Antibody Fv designs against a PadR-like transcriptional regulator

The target is a PadR-like family transcriptional regulator from Bacillaceae.

Target sequence: MEKRLSKLKNHMDKTIFKDLDFSERHRSAVFQVIEKEEKKEEDVFRAVLQLLVKEKTGVQLAKLLRARGIKKFDNNEGFLYTTLHRLELKGYLAANWNEKGEKRYQLNRRGKRLLARRERNVIKQGDLKLWLEVTANE

Starting Fv, with heavy (HC) and light (LC) chains each numbered sequentially: VH: QVQLQQSDAELVKPGASVKISCKASGYTITYHPIHWAKQKPEQGLEWIGYILSDGAFTKYNEKFKGKATLTADKSSSTAYMQLNSLTSEDSAVYFCKREGFAHWGQGTTLTVSS VL: DIQMTQSPASLSVSVGETVTITCRASENINNQLAWYQQKQGKSPQLLVYAAKNLADGVPSRFSGSGSGTQYSLKINSLQSEDFGSYYCQHYQTSAETFGGGTRLEIK

Backbone model:
């Protein structure tokens, strides 16, 4: 009885180990791709928030994002304005107009708290979800 | 310098559809939402909705969902409002305007008559 | 959406009188308020932006005031050209709703 159990246990360990080894490598490769994409999105998210600490037009913001090497909005100016509009609708930006009717965006109090979390790398449920929602379908 | 030029007045029968245009010049249409408003004779202004860019984002007053459809064509710098299933209650002047306060179209009169 | 309540709905007044039109917002609009004058058959014309700033070419007898949820347009020493309709509009949110309007008629 003990000999048969030992043999069965050894077979199970080999099978489980090989299956786990394939799963771990596949899972590790998938996690690395996901982690790289999330880091890219986080860098863009933080840059947009940082640049909106002071009031800016969408044109000014686009120029400054390009100067930082961010290409997410290149050749798609509408995508940036849609993203800004969605952030405003969700309550993270304030908007002001000058005498010529030119719209300027700035972080409000809630937006400033969001930026503070991103700069400290504080993980809060929903922050990345917010960014993915405001940049979705673009 | 910023100008919003609307299409001409329309006379249509009940049950028909109409498409009103608003051509923007003097700025890049994708930078600012175009809003639409309705004004019945001797009555107030009523906000219909807006469109941003080439239709990437729209928002409607709940009262106008199903009645109005907003579209835009970036290449021609033109926004459009289609009104469906017209009745005499849709007879009004319709304005386009840029977001904020500064720029209005001249208005398009719609008359729905049997 | 933010609702704008404008009063009075109409006024019958004489040239030289002073008029005050009020607008109440259902929530704080942070002075993101415009006043328009509309002549019959014309598009609205901007009088005041940011609650208090006169648009270019608007006579100084017009003034805007208020903050938060309560705003006013005052017209001192009415002139014959001031008769028409007046509207407030907020631009605090993307749903830029209007007040119900005030028709200003000659007595």
């Amino acid at each position: 009885m003990e000999k048969r159990l030992s043999k069965l246990k050894n077979h199970m360990d080999k099978t489980i180990f090989k299956d786990l080894d394939f799963s771990e490598r596949h899972r590790s490769a998938v996690f690395q791709v996901i982690e790289k994409e999330e880091k890219k999105e986080e860098d863009v998210f933080r840059a947009v928030l940082q640049l909106l600490v002071k009031e800016k037009t969408g044109v000014q913001l686009a120029k400054l994002l390009r100067a930082r090497g961010i290409k997410k909005f290149d050749n798609n100016e509408g995508f940036l304005y849609t993203t800004l509009h969605r952030l405003e609708l969700k309550g993270y930006l304030a908007a002001n107009w000058n005498e010529k009717g030119e719209k300027r965006y700035q972080l409000n109090r809630r937006g400033k708290r969001l930026l503070a979390r991103r700069e400290r790398n504080v993980i809060k449920q929903g922050d990345l979800k917010l960014w993915l929602e405001v940049t979705a379908n673009e | 310098q910023v100008q919003l030029q609307q299409s001409d007045a329309e006379l249509v029968k009940p049950g028909a559809s109409v498409k009103i245009s608003c051509k923007a010049s003097g700025y890049t249409i994708t930078y600012h939402p175009i809003h639409w408003a309705k004004q019945k004779p001797e009555q107030g202004l009523e906000w219909i909705g807006y469109i941003l860019s080439d239709g990437a984002f729209t928002k409607y007053n709940e009262k106008f969902k199903g009645k109005a459809t907003l579209t835009a064509d970036k290449s021609s710098s033109t926004a459009y409002m289609q009104l469906n299933s017209l009745t005499s209650e849709d007879s009004a002047v319709y304005f386009c305007k840029r977001e904020g306060f500064a720029h209005w179209g001249q208005g398009t009169t719609l008359t729905v008559s049997s | 959406d933010i609702q704008m309540t404008q009063s009075p709905a109409s006024l019958s007044v004489s040239v030289g009188e002073t008029v005050t039109i009020t607008c109440r917002a259902s929530e704080n609009i942070n002075n993101q308020l415009a006043w328009y004058q509309q002549k019959q058959g014309k598009s609205p014309q901007l009088l005041v932006y940011a609650a208090k700033n006169l648009a270019d070419g608007v006579p100084s007898r017009f003034s805007g005031s208020g903050s938060g949820t309560q705003y006013s347009l005052k017209i001192n020493s009415l002139q014959s050209e001031d008769f028409g309709s007046y509207y407030c509009q907020h631009y605090q949110t993307s749903a830029e709703t209007f007040g119900g309007g005030t028709r200003l008629e000659i007595k």

All structures and shifts in binding described here are computed predictions, not measurements.

Design 1. With LC Y91W, predicted affinity decreases from that of the starting Fv, which remains the baseline. LC Tyr91 rests against target Trp97, and with tryptophan in its place no reliable complex is predicted. The larger ring may not fit beside the target's own tryptophan.

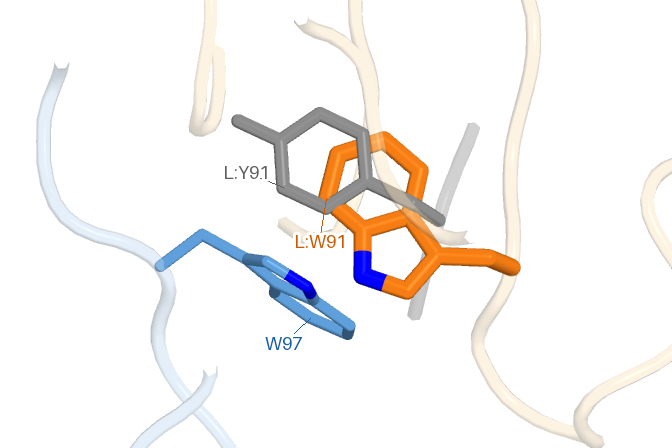
LC Y91W beside target Trp97, with the old side chain in gray, the new one in orange and the target in blue. These views use one predicted model apiece and draw its polar contacts as dashes; only those that persist from model to model count as bonds in the text.

Design 2. HC S53M and HC A102K together increase predicted affinity, and both enter the baseline. HC Ala102 only grazes target Lys100 and Gly101, whereas the longer lysine lies against Lys100 and hydrogen-bonds to the backbone of target Glu99. HC Met53 makes no lasting contact, so the lysine is the likelier contributor, though neither change is tested alone. Elsewhere, the first HC loop gains packing on target Gly58, Gly78 and Tyr81, while HC Tyr31 loses its hydrogen bond to target Glu77.

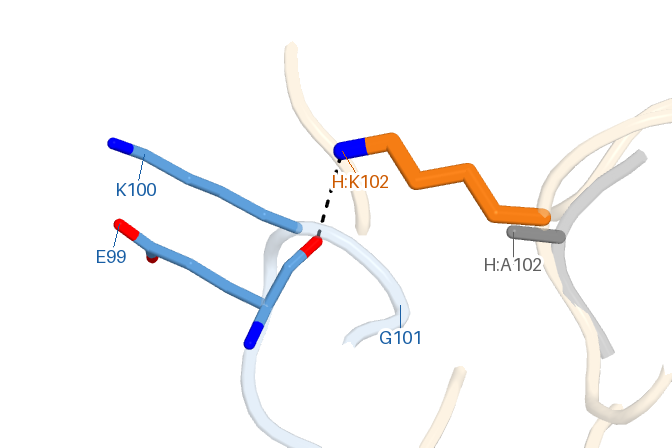
HC A102K with target Glu99, Lys100 and Gly101.

Design 3. HC E99D sharply decreases predicted affinity and is dropped. The baseline's glutamate forms a salt bridge with target Lys103, hydrogen-bonds to target Tyr81 and touches target Trp97. Aspartate keeps the charge but is one carbon shorter, and the variant has no dependable binding pose. In this background, it may not reach those partners.

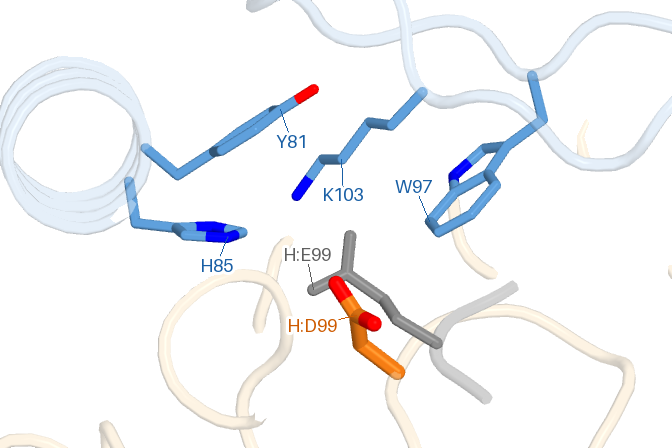
HC E99D among target Tyr81, His85, Trp97 and Lys103.

Design 4. Combining HC Y31H, HC L52H and HC E99D increases predicted affinity, and all three carry forward. HC His31 keeps the tyrosine's contact with target Tyr81, hydrogen-bonds to target Glu77 and uses its backbone to bond to target His85. Where HC Leu52 offers only packing, histidine hydrogen-bonds to target Thr82 and His85, which plausibly suits this polar helix face. HC Asp99 retains the salt bridge to target Lys103, despite lying near the like charge of target Glu88. Its effect may depend on the histidines, or they may simply outweigh its cost.

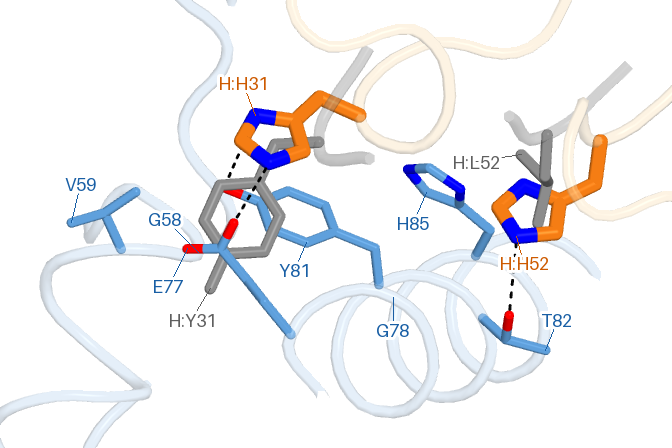
HC Y31H and HC L52H with target Glu77, Tyr81, Thr82 and His85.

Design 5. LC Y49F decreases predicted affinity, so the tyrosine stays. Either ring at this framework position lies against target Glu99, but the variant loses contacts elsewhere: HC His31 and HC Arg98 give up hydrogen bonds to target His85 and Gly101, respectively, and HC His32 leaves target Lys103. The hydroxyl may help position the Fv beside the acidic side chain.

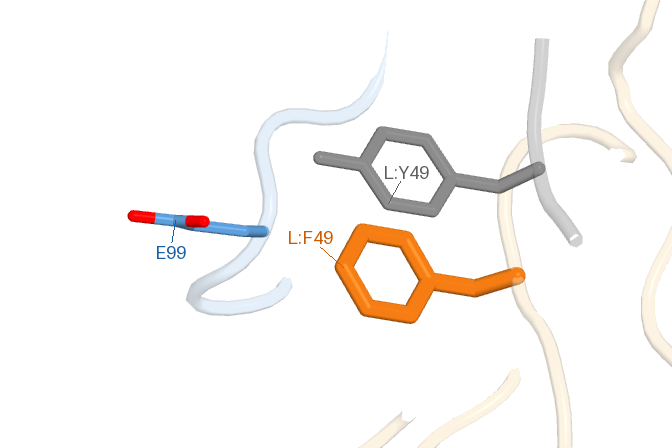
LC Y49F next to target Glu99.

Design 6. When HC D54A is paired with LC L54Q, predicted affinity decreases and the baseline stands. Alanine cannot make the hydrogen bond from HC Asp54 to target Thr82, and LC Gln54 gives up the leucine's marginal contact with target Glu99. The same HC contacts disappear as in design 5. The lost bond to the threonine is a reasonable suspect, but the two changes are not separated.

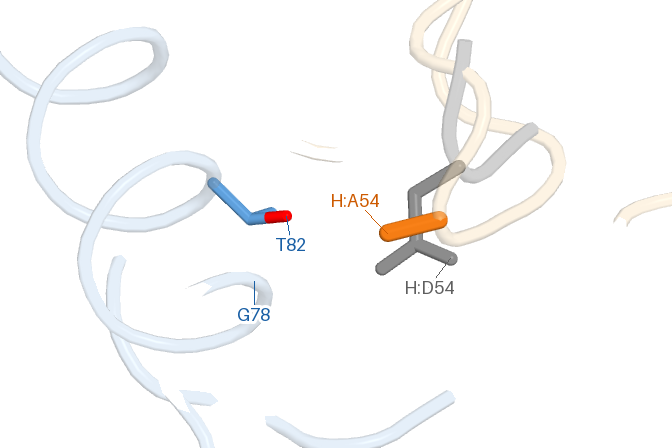
HC D54A near target Gly78 and Thr82.

Design 7. HC H32D with HC G100M brings a large decrease in predicted affinity, and neither is kept. In the baseline, HC His32 leans on target Lys103 and HC Gly100 skims target Trp97. The variant cannot be placed with confidence, so its contacts offer no explanation. An extra acid may be unwelcome here, or methionine may crowd a loop that needs glycine.

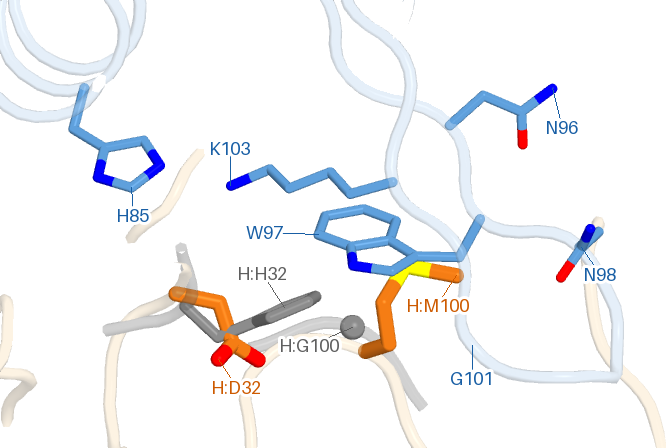
HC H32D and HC G100M overlaid on the earlier design's pose, near target His85, Trp97 and Lys103.

Design 8. LC T93P increases predicted affinity and joins the baseline. The threonine has no stable contact, while proline nestles against target Glu88, Ala94 and Ala95. Its compact, nonpolar ring probably suits the small alanines and may also stiffen the binder loop. The gain comes despite lost contacts between HC His31 and target Glu77, and between LC Asp56 and target Glu99.

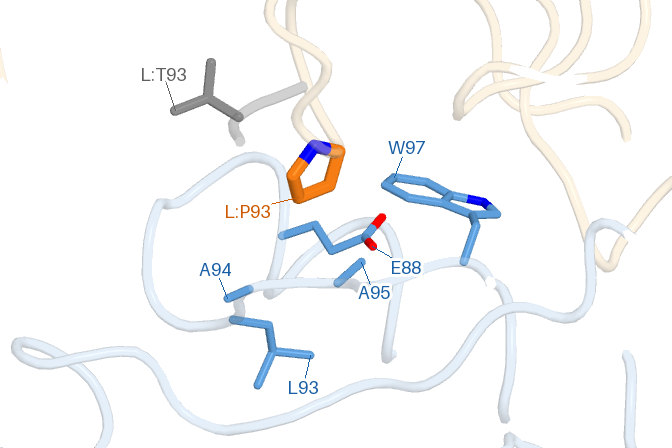
LC T93P with target Glu88, Ala94 and Ala95, the old binder overlaid on the new pose.

Design 9. After LC Y49A, predicted affinity decreases steeply, and the change is discarded. Alanine removes the ring that lies against target Glu99, and no trustworthy pose remains. Alongside the milder loss with phenylalanine, this suggests that both the ring and its hydroxyl matter.

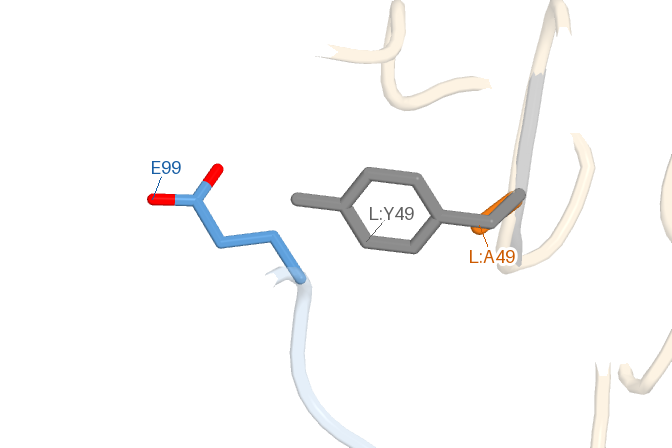
LC Y49A overlaid on the earlier design's pose, beside target Glu99.

Design 10. HC P33K and HC R98F greatly decrease predicted affinity, leaving the baseline as it is. HC Pro33 sits against target His85, and HC Arg98 hydrogen-bonds to the backbone of target Gly101. A phenylalanine side chain cannot donate such a bond, and lysine puts length and charge where a compact ring sits. Either could be responsible, as the variant's pose is too uncertain to interpret.

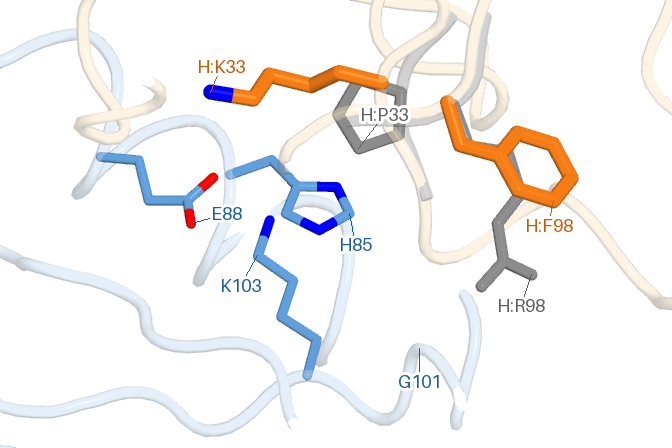
HC P33K and HC R98F overlaid on the earlier design's pose, with target His85, Glu88, Gly101 and Lys103.

Design 11. With HC T30Y and LC A95V, predicted affinity increases, making this the new baseline. HC Thr30 only brushes the target helix, whereas tyrosine spreads across target Glu77, Gly78 and Tyr81 and hydrogen-bonds to the glutamate. HC His31 also regains its bond to that residue. LC position 95 has no persistent contact before or after, so the contacts point to the tyrosine, although an indirect effect of valine remains possible.

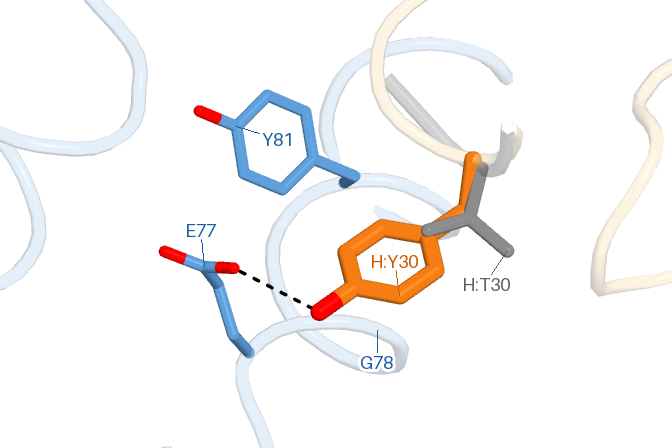
HC T30Y with target Glu77, Gly78 and Tyr81.

Design 12. The combination of HC T58Q, HC G100N and HC K102E sharply decreases predicted affinity and is set aside. No convincing complex emerges. Glutamate cannot replace HC Lys102 as a donor to the backbone of target Glu99, and may be repelled by that residue's charge. Replacing HC Gly100, as in design 7, could also contribute, while HC Thr58 has no steady contact to lose.

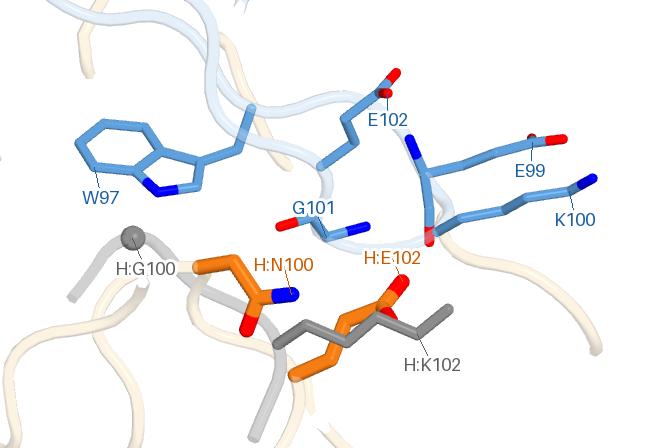
HC K102E and HC G100N overlaid on the earlier design's pose, near target Trp97, Glu99, Lys100 and Glu102.

Design 13. HC Y30W plus HC F57W decreases predicted affinity, and the baseline holds. HC Trp30 still hydrogen-bonds to target Glu77 but no longer packs against it. HC Trp57 touches target Arg86 but loses the phenylalanine's contacts with target His85 and Leu89. Both larger rings seem to fit the helix less closely, though their shares of the loss are unknown.

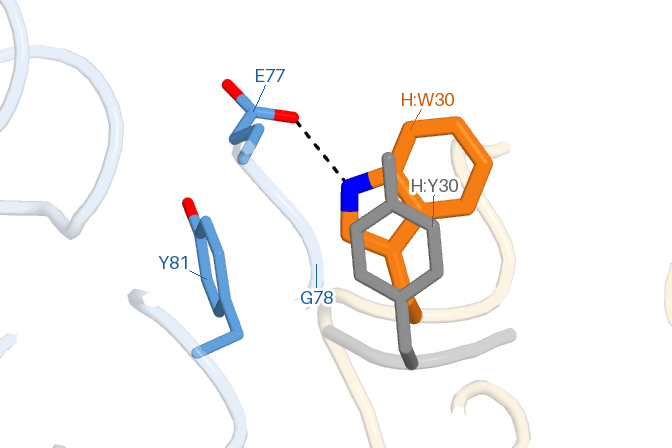
HC Y30W with target Glu77, Gly78 and Tyr81.

Design 14. HC F101T alone produces a large decrease in predicted affinity and is not retained. HC Phe101 presses against target Trp97, and with threonine the Fv has no well-defined placement. A small polar side chain probably cannot replace a broad aromatic surface against tryptophan.

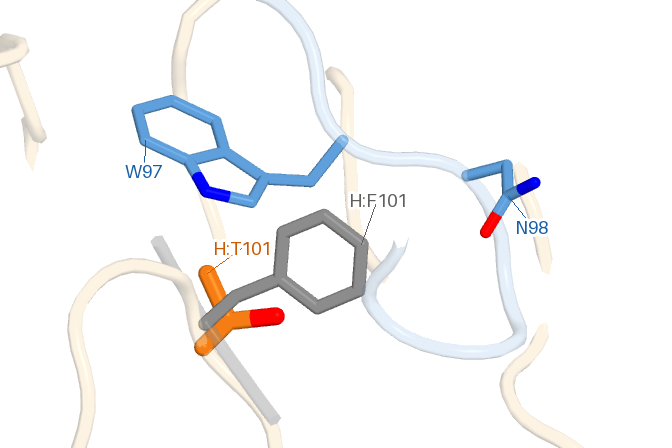
HC F101T overlaid on the earlier design's pose, beside target Trp97 and Asn98.

Design 15. With HC F57Q and HC F101I, predicted affinity decreases greatly, so both phenylalanines stay. HC Gln57 merely grazes target Thr82 and Arg86, giving up the ring's packing across target His85, Arg86 and Leu89. HC Ile101 still touches target Trp97, but HC Asp99 loses its hydrogen bond to that residue and HC Lys102 stops packing against target Lys100. Losing either aromatic ring could account for the result.

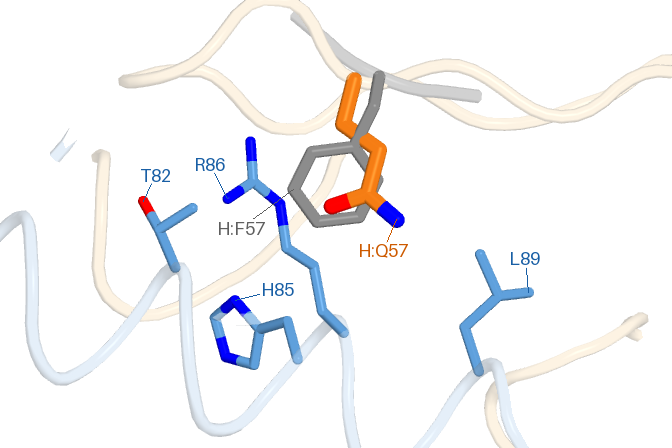
HC F57Q with target Thr82, His85, Arg86 and Leu89.

Design 16. HC Y30T and LC P93T restore two starting residues, and predicted affinity decreases steeply, so neither is adopted. HC Thr30 reaches only target Gly78, LC Thr93 scarcely meets target Glu88, and HC Asp99 loses its hydrogen bond to target Trp97. Because LC Val95 is still present, the result supports the tyrosine and proline as a pair and shows that valine cannot sustain the gains alone.

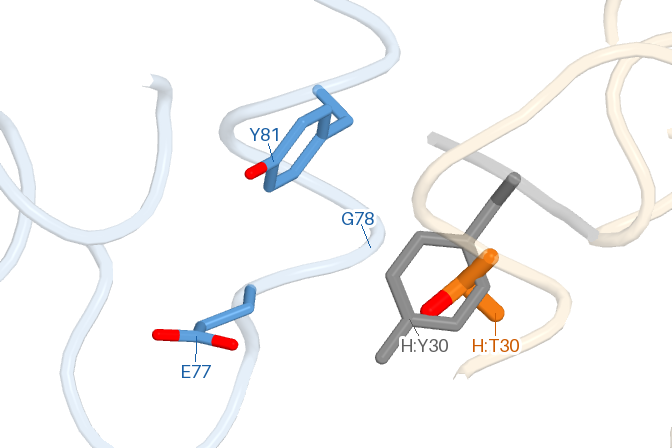
HC Y30T with target Glu77, Gly78 and Tyr81.

Design 11 is the best overall, with a confidently modelled interface and a large increase in predicted affinity over the start. It carries HC T30Y, Y31H, L52H, S53M, E99D and A102K, together with LC T93P and A95V.

Final sequence: VH: QVQLQQSDAELVKPGASVKISCKASGYTIYHHPIHWAKQKPEQGLEWIGYIHMDGAFTKYNEKFKGKATLTADKSSSTAYMQLNSLTSEDSAVYFCKRDGFKHWGQGTTLTVSS VL: DIQMTQSPASLSVSVGETVTITCRASENINNQLAWYQQKQGKSPQLLVYAAKNLADGVPSRFSGSGSGTQYSLKINSLQSEDFGSYYCQHYQPSVETFGGGTRLEIK

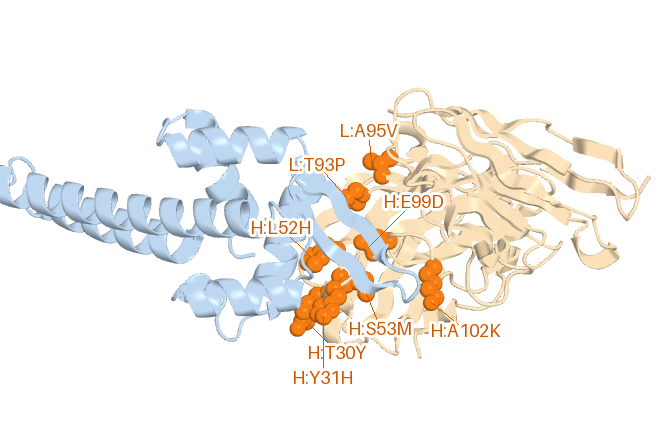
The final complex, with the target in pale blue, the binder in pale orange and side chains that differ from the start as orange spheres.

Along the target's helical face from Glu77 to Leu89, the predictions favor rings that both pack and hydrogen-bond: HC Tyr30 and HC His31 at target Glu77 and Tyr81, and HC His52 at target Thr82 and His85. HC Pro33 and HC Phe57 supply nonpolar packing, and HC Asp54 is probably worth keeping near target Thr82. LC Pro93 adds a compact contact where that helix meets target Ala94 and Ala95.

On the target's strands and loop, the predictions favor HC Phe101 and LC Tyr91 around target Trp97, with an acid at HC position 99 to pair with target Lys103. Long hydrogen-bond donors, HC Arg98 and HC Lys102, reach the loop's backbone, while LC Tyr49 offers both a ring and a hydroxyl to target Glu99.

Single changes argue against trimming LC Tyr49, putting threonine at HC position 101, enlarging LC Tyr91 to tryptophan, or making HC E99D without the accompanying histidines. Combined changes, where blame is less certain, argue against tryptophan at HC positions 30 and 57, glutamine at HC position 57, acids at HC positions 32 and 102, and replacing HC Pro33, HC Arg98 or HC Gly100.